# Reshaping a nanobody against SixA

The surface this nanobody covers on phosphohistidine phosphatase SixA, from Oceanospirillaceae, spans helices, strands and loops, mixing charged side chains with hydrophobic ones and accessible backbone. Every structure and binding verdict here comes from computation, not experiment.

Target: MKVYFMRHGEASWKALTDADRPLTDNGVVRLRATLLANAERMQDIDHILHSPYLRAVQTARLAADVLAVKSLSDDARWTPDCDPQQALETLESFSDKTILVVTHNPLVSQLVGGFCGTGVEPFDTGTLACVEADWPAMGLGTLRWKS

Starting nanobody: EVQLLESGGGLVQAGDSLRLSCAASGRVGYLMGIGWFRQAPGKEREFVAAIDWLGGNTYYADSVKGRFTISRDNAKNTVYLQMNSLKPEDTAIYYCAASRDYYVDKFYEEKLYNYWGQGTQVTVSS

Predicted structure:
Amino acid sequence: MKVYFMRHGEASWKALTDADRPLTDNGVVRLRATLLANAERMQDIDHILHSPYLRAVQTARLAADVLAVKSLSDDARWTPDCDPQQALETLESFSDKTILVVTHNPLVSQLVGGFCGTGVEPFDTGTLACVEADWPAMGLGTLRWKS
Amino acid sequence: EVQLLESGGGLVQAGDSLRLSCAASGRVGYLMGIGWFRQAPGKEREFVAAIDWLGGNTYYADSVKGRFTISRDNAKNTVYLQMNSLKPEDTAIYYCAASRDYYVDKFYEEKLYNYWGQGTQVTVSS
């Protein structure tokens, strides 16, 4: 499998709850630039899996538009405070696929670090990473690039 | 916590036109698409049309293609179903439905849709 991990873009604090925080205009502009710059090496994505939080929904829709992905779903196991092991288990049904996962810190940094055996892998908002593995289990991933 | 309210149903004669509205409220920013389904008395509920929130692509059942047009007003969070050349077999309760998920090949499946309106009656007399 090939898995791209993306931390959502810059988000506004103008919201009633954390889950409802939308992307800022600057966040959208920077996300689009990052996605366009990497689009050629991100071909043939079968599915986008994303957190149900609004900033991840908006990031996933933008990624689907730029990368021409025609399949998206959410999963609550990709919210910020979820267990990295449980989140990684959601990828078992995609073991023969190429997918993009849109999620949050601290989860993404802990998960990618554990998946690739590198400790904690730093992600800023909009950071994108490519991981290859035969199976989605801790220590079995190879970090190919980060942008 | 999306709420959908259908309106515009009624009694019309064969050959007439009718426009249905589906107003979405609540957490509408989470939606990936809205569709219309219909159920005639004694029949299974069937897909009619859908529009997505990505590129605004539209999808139609074969039975309505060329007669019905789905469209969206983003400013009002409202989806419209323009129904032209109505036939008695179009008589049904019409339901608006909304999804947080997007699968281009599964928009006709009821299981894709997380939120449902209460329905609006359309009756086409001969």

Numbering runs sequentially along each chain, without an antibody scheme. Residues belong to the binder unless marked as the target's. Each trial is compared with the parent sequence, the best design so far, which changes only when a swap is carried forward.

## Trial 1: asparagine in place of Asp101

Q: If this swap were the only difference from the parent sequence, would binding stay the same?

A: No, it is predicted to increase greatly, and the swap carries forward. In CDR3, Asp101 rests against target Ser73 and hydrogen-bonds to the backbone of target Asp74, bringing two negative charges together. Asparagine keeps the packing and loses the bond, while Leu54 gains contact with target Arg61. Relief of charge repulsion probably explains the gain.

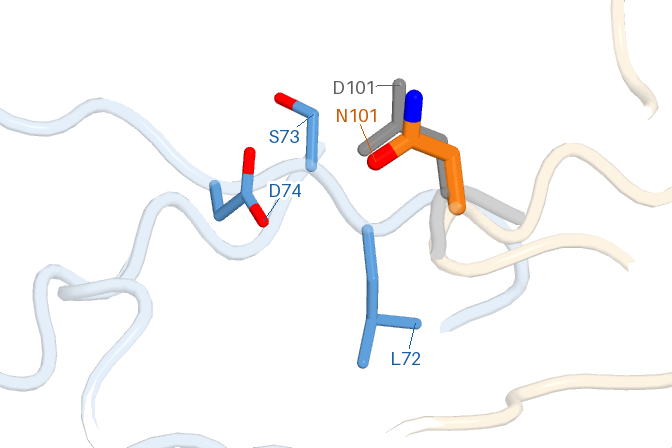
Asparagine in place of Asp101 near target Leu72, Ser73 and Asp74, with the old side chain gray, the new orange and target residues blue. Dashes in these pictures mark polar contacts in a single prediction; the description keeps to bonds found in a majority of the models.

## Trial 2: leucine in place of Trp53

Q: What happens to affinity when this swap enters the binder?

A: Predicted affinity holds about steady. Trp53, in CDR2, only grazes target Arg61, and leucine makes no lasting contact. Leu54 also leaves target Ala64. Neither contact seems to contribute much.

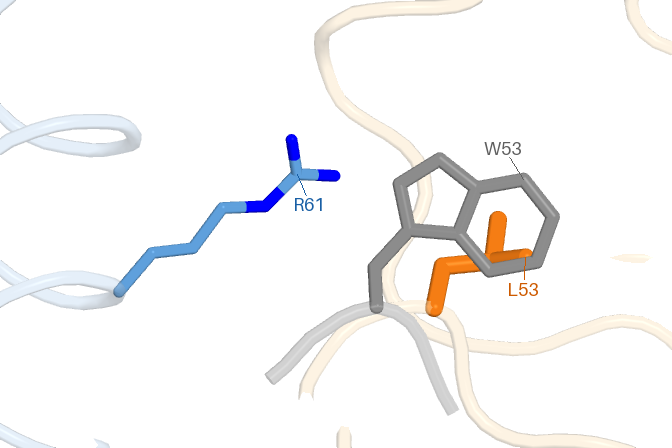
Leucine in place of Trp53 near target Arg61.

## Trial 3: histidine in place of Tyr102, arginine in place of Tyr103

Q: How do these swaps rate for binding?

A: Most likely very harmful, as modelled. Tyr102 lies against target Lys70 and Leu72, pairing backbones with the latter. Tyr103 meets target His47 and Ser71 and hydrogen-bonds to target Ser73. The variant has no reliable placement, and either swap could be responsible.

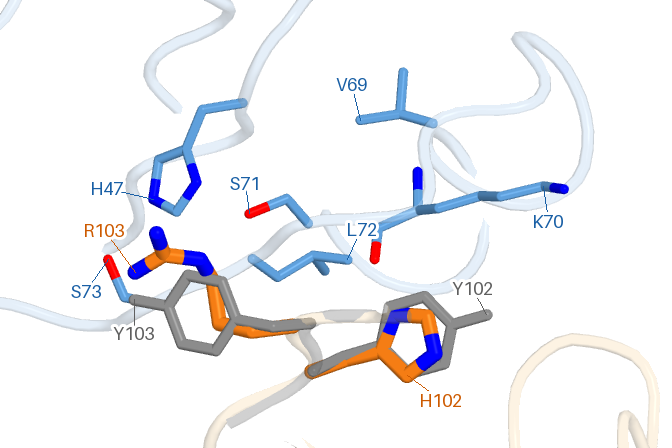
Histidine and arginine in place of Tyr102 and Tyr103 near target His47 and Val69 through Ser73.

## Trial 4: isoleucine in place of Tyr102

Q: What is the call: keep, cut or indifferent?

A: Indifferent; predicted binding is roughly flat, so tyrosine stays. Isoleucine retains the backbone bond to target Leu72 but loses the ring's packing. Tyr103 also leaves target Ser71, and Val104 loses its backbone bond to target Lys70. Apparently a sizeable hydrophobic side chain suffices here.

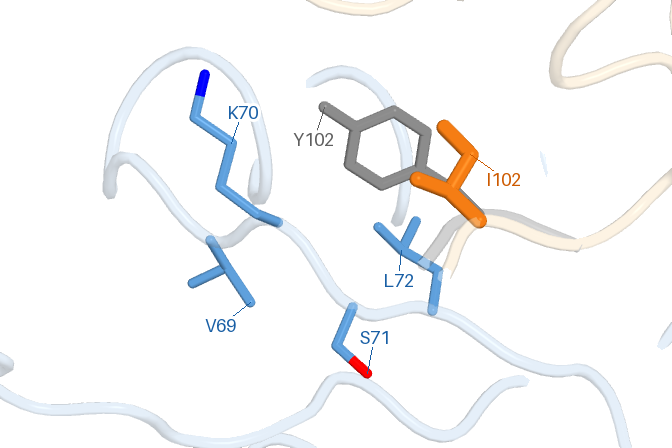
Isoleucine in place of Tyr102 near target Val69 through Leu72.

## Trial 5: asparagine in place of Tyr102

Q: With only this difference, would binding be unchanged?

A: No, it is expected to decrease sharply. The ring covering target Lys70 and Leu72 is gone, and no dependable binding arrangement emerges. A small polar amide probably suits their hydrocarbon surfaces poorly.

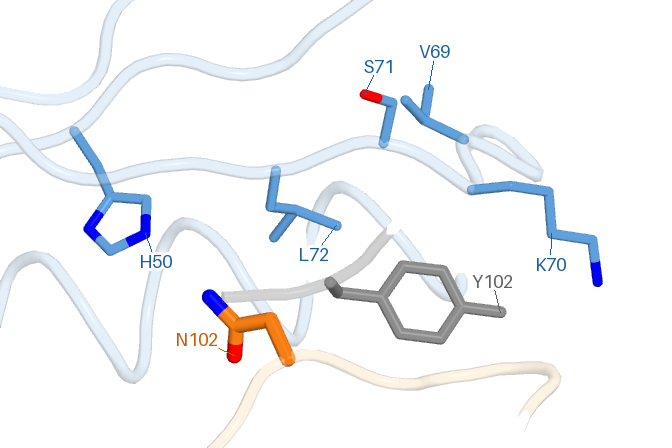
Asparagine in place of Tyr102 near target His50 and Val69 through Leu72.

## Trial 6: isoleucine in place of Tyr30

Q: How does affinity respond to this swap?

A: Predicted affinity rises, and the swap carries forward. Tyr30, in CDR1, hydrogen-bonds to target Asp20 and the backbone of target Ala19, and packs against target Leu54 and Val57. Isoleucine keeps only the Val57 contact. However, Arg27 and Asn101 gain bonds to the backbones of target Pro52 and Asp74, respectively, while Met32 loosens from target Leu72 and Tyr103 loses its bond to target Ser73. The smaller side chain may let the loops settle better.

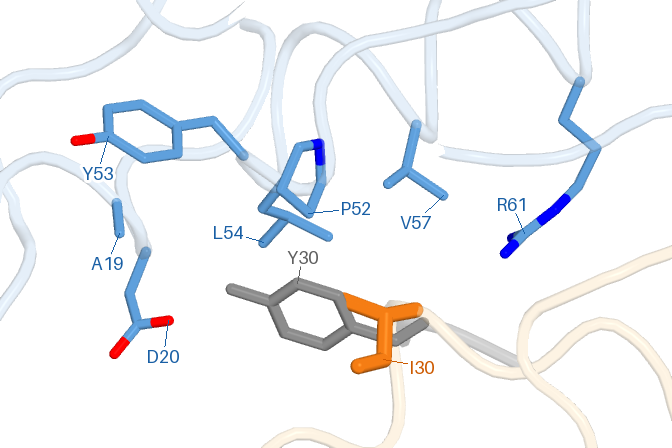
Isoleucine in place of Tyr30 near target Ala19, Asp20, Pro52, Leu54, Val57 and Arg61.

## Trial 7: methionine in place of Leu31, histidine in place of Arg100

Q: What rating does this pair earn?

A: Most likely neutral for predicted binding. Methionine preserves Leu31's backbone hydrogen bond to target Arg61. Histidine packs against target Asp74 as Arg100 does, trading the salt bridge for a hydrogen bond, which may be enough to compensate.

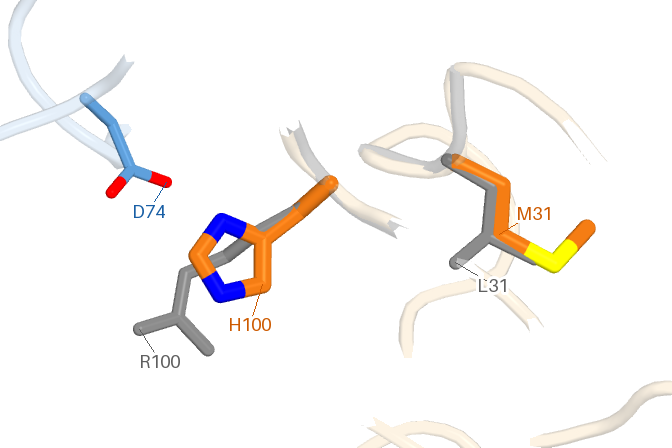
Methionine and histidine in place of Leu31 and Arg100, with target Asp74.

## Trial 8: proline in place of Arg100, alanine in place of Asn101

Q: Keep, cut or indifferent?

A: Cut; predicted binding worsens greatly, with no trustworthy placement. The original pair grips target Ser73 and Asp74. Neither new side chain can hydrogen-bond, and proline constrains the backbone, but their effects cannot be separated.

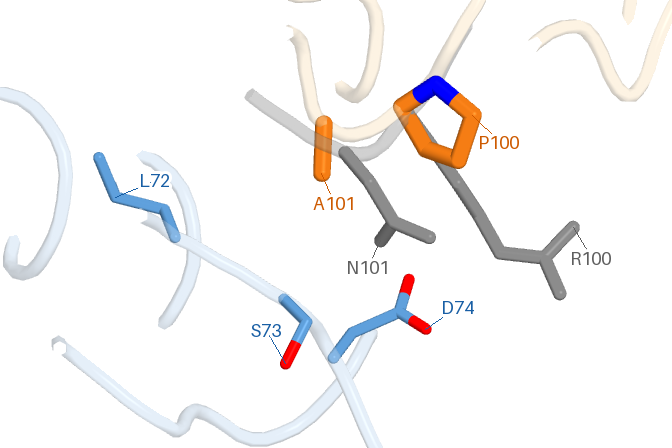
Proline and alanine in place of Arg100 and Asn101, laid onto the parent's pose near target Leu72, Ser73 and Asp74.

## Trial 9: phenylalanine in place of Met32

Q: Would this swap alone leave binding the same?

A: Yes, about the same by prediction. Met32, in CDR1, brushes target His50, Val57, Arg61 and Leu72. Phenylalanine packs against the last three, so a ring seems to fit, though the fuller contact brings no clear benefit.

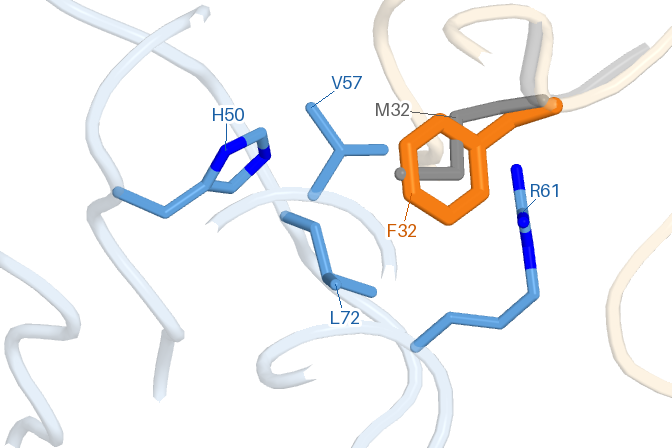
Phenylalanine in place of Met32 near target His50, Val57, Arg61 and Leu72.

## Trial 10: leucine in place of Met32

Q: What does this swap do to affinity?

A: Predicted affinity falls steeply. Leucine packs against target Arg61 and Leu72, and Trp53 gains packing and a backbone bond with that arginine. But Gly29 and Leu31 both lose their backbone bonds to it. Since the larger phenylalanine is tolerated, leucine's shape rather than its size may be displacing CDR1.

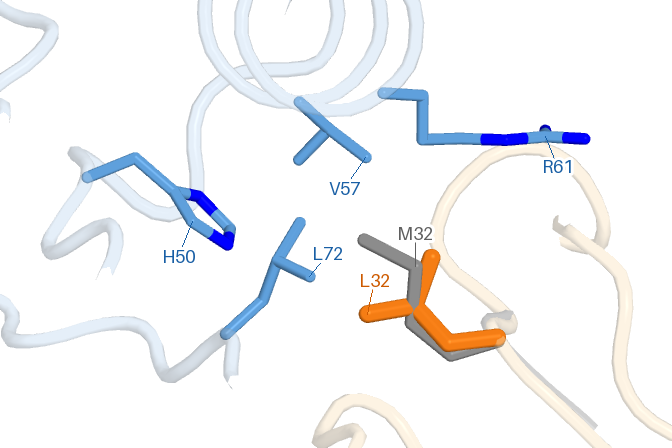
Leucine in place of Met32 near target His50, Val57, Arg61 and Leu72.

## Trial 11: aspartate in place of Tyr103

Q: How does this swap rate for binding?

A: Most likely harmful, as modelled. Tyrosine lies against target His47 and Ser71, whereas aspartate only skims target Lys70 and Ser71. The bonds Arg27 and Asn101 gained in trial 6 also disappear. A short, charged side chain probably cannot replace the ring's broad surface.

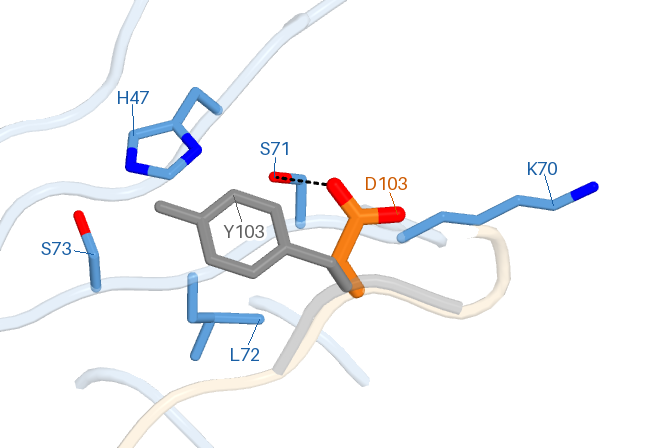
Aspartate in place of Tyr103 near target His47 and Lys70 through Ser73.

## Trial 12: aspartate in place of Leu31

Q: Is this swap one to keep, cut or shrug at?

A: Cut; predicted binding is far worse, and the placement becomes uncertain. Leu31 bonds to target Arg61 through its backbone, so its contacts do not explain this. Given methionine's tolerance in trial 7, the loop may need a hydrophobic side chain here to hold its shape.

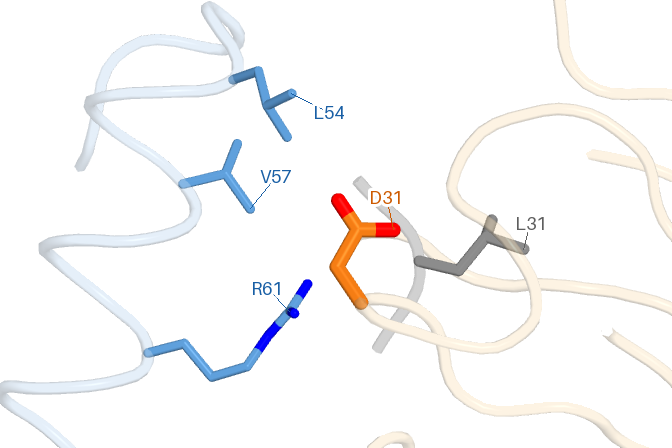
Aspartate in place of Leu31, laid onto the parent's pose near target Leu54, Val57 and Arg61.

## Trial 13: aspartate in place of Arg100

Q: If nothing else differed, would binding stay the same?

A: No, it is predicted to decrease greatly, with no credible placement. Arginine's salt-bridge partner, target Asp74, would now face another negative charge. The likely repulsion echoes trial 1.

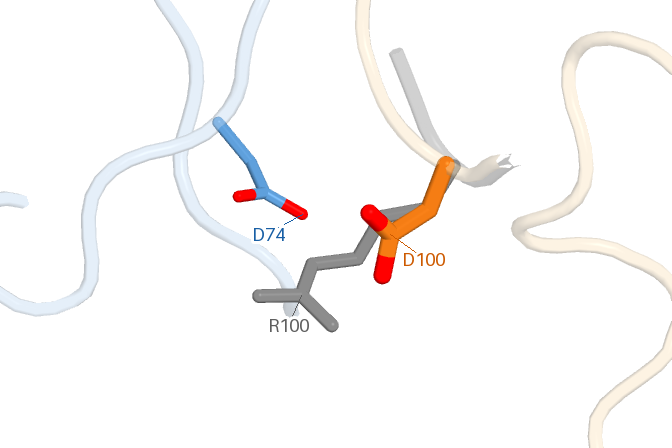
Aspartate in place of Arg100, laid onto the parent's pose near target Asp74.

## Trial 14: valine in place of Asn101, proline in place of Tyr103

Q: What happens to affinity with both swaps?

A: Predicted affinity falls sharply, and no convincing complex forms. Valine removes the amide beside target Ser73 and Asp74. Proline removes the ring against target His47 and Ser71 and may distort the backbone pairing nearby. Either could be the cause.

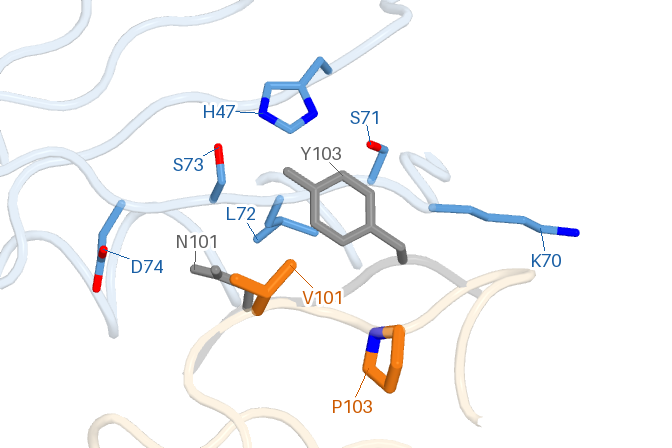
Valine and proline in place of Asn101 and Tyr103, laid onto the parent's pose near target His47 and Lys70 through Asp74.

## Trial 15: tryptophan in place of Leu31, lysine in place of Arg100

Q: How would you rate this pair?

A: Most likely very harmful to predicted binding; the placement is unreliable. Tryptophan may crowd the loop where it bonds to target Arg61. Lysine keeps the positive charge but may meet target Asp74 less well than arginine. Neither swap is tested alone.

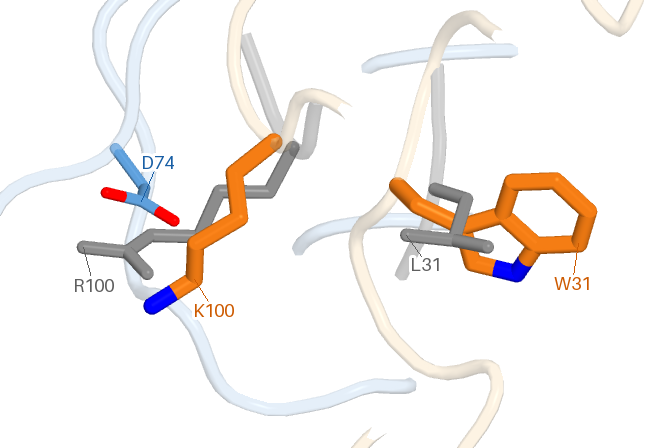
Tryptophan and lysine in place of Leu31 and Arg100, laid onto the parent's pose with target Asp74.

## Trial 16: leucine in place of Trp53, serine in place of Lys111

Q: What is the call on this pair?

A: Keep; predicted binding improves, and both swaps carry forward. Where tryptophan grazes target Arg61, Leu53 bonds to it through its backbone, while Gly29 loses its own bond. Position 111, in CDR3, makes no lasting target contact before or after. Leu53 alone is neutral in an earlier parent, and serine is never tried alone, so the credit stays with the pair.

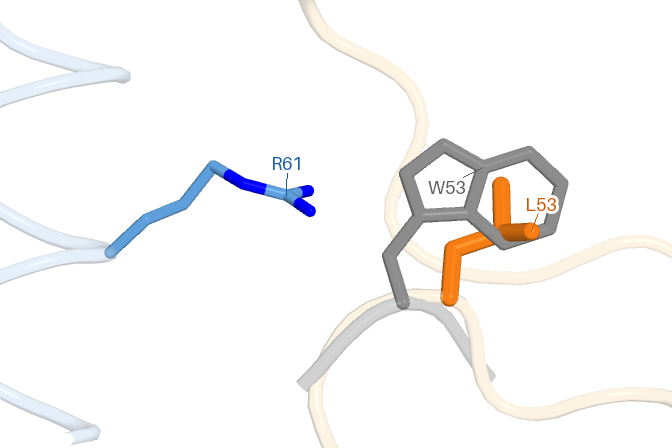
Leucine in place of Trp53 near target Arg61.

## Trial 17: serine in place of Tyr102

Q: Would binding be the same with just this swap?

A: No, it is expected to decrease greatly. Serine keeps the backbone bond to target Leu72 but loses the packing. Tyr103 leaves target Ser71, and Val104 loses its bond to target Lys70. Elsewhere, Met32, Leu54 and Tyr103 gain contacts with target Leu72, Ala64 and Ser73, respectively. Isoleucine suffers the same losses harmlessly, so serine's small size and polarity are the likelier problem.

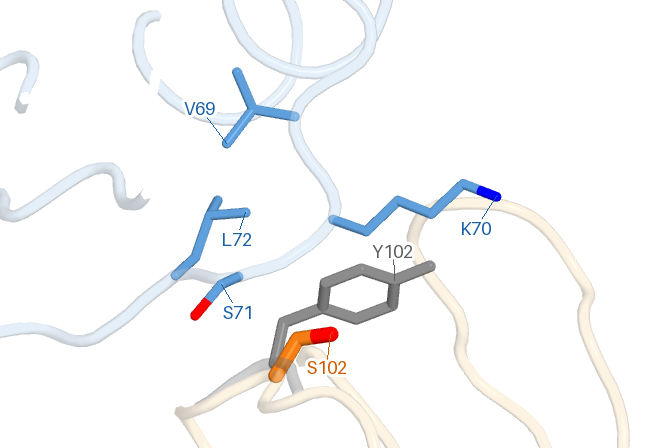
Serine in place of Tyr102 near target Val69 through Leu72.

## The resulting design

The best design comes from trial 16 and carries Ile30, Leu53, Asn101 and Ser111. Its interface is confidently modelled, and its predicted binding far exceeds the starting nanobody's.

Final nanobody: EVQLLESGGGLVQAGDSLRLSCAASGRVGILMGIGWFRQAPGKEREFVAAIDLLGGNTYYADSVKGRFTISRDNAKNTVYLQMNSLKPEDTAIYYCAASRNYYVDKFYEESLYNYWGQGTQVTVSS

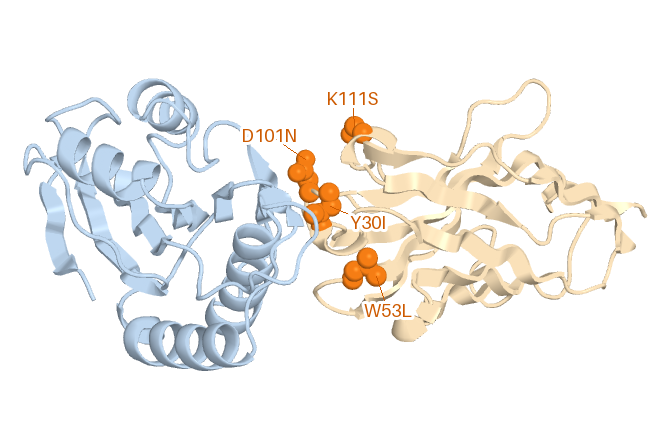
The final complex, with the target pale blue, the binder pale orange and side chains that differ from the start as orange spheres.

## What this target wants

The predictions favor a CDR3 that pairs backbones with target Lys70 and Leu72 through Val104 and position 102. That position suits tyrosine or isoleucine, and 103 suits tyrosine. Beside target Asp74, they favor arginine at 100, with histidine apparently tolerated, and neutral asparagine at 101.

Around target Val57 and Arg61, they favor isoleucine at 30, leucine or methionine at 31, and methionine or phenylalanine at 32. Backbone bonds from 31 and 53 hold that arginine, while Arg27 forms a salt bridge with target Asp20.

They disfavor aspartate at 31, 100, 101 or 103, small polar residues at 102, and leucine at 32. Proline in CDR3 is suspect, though tested only alongside other swaps.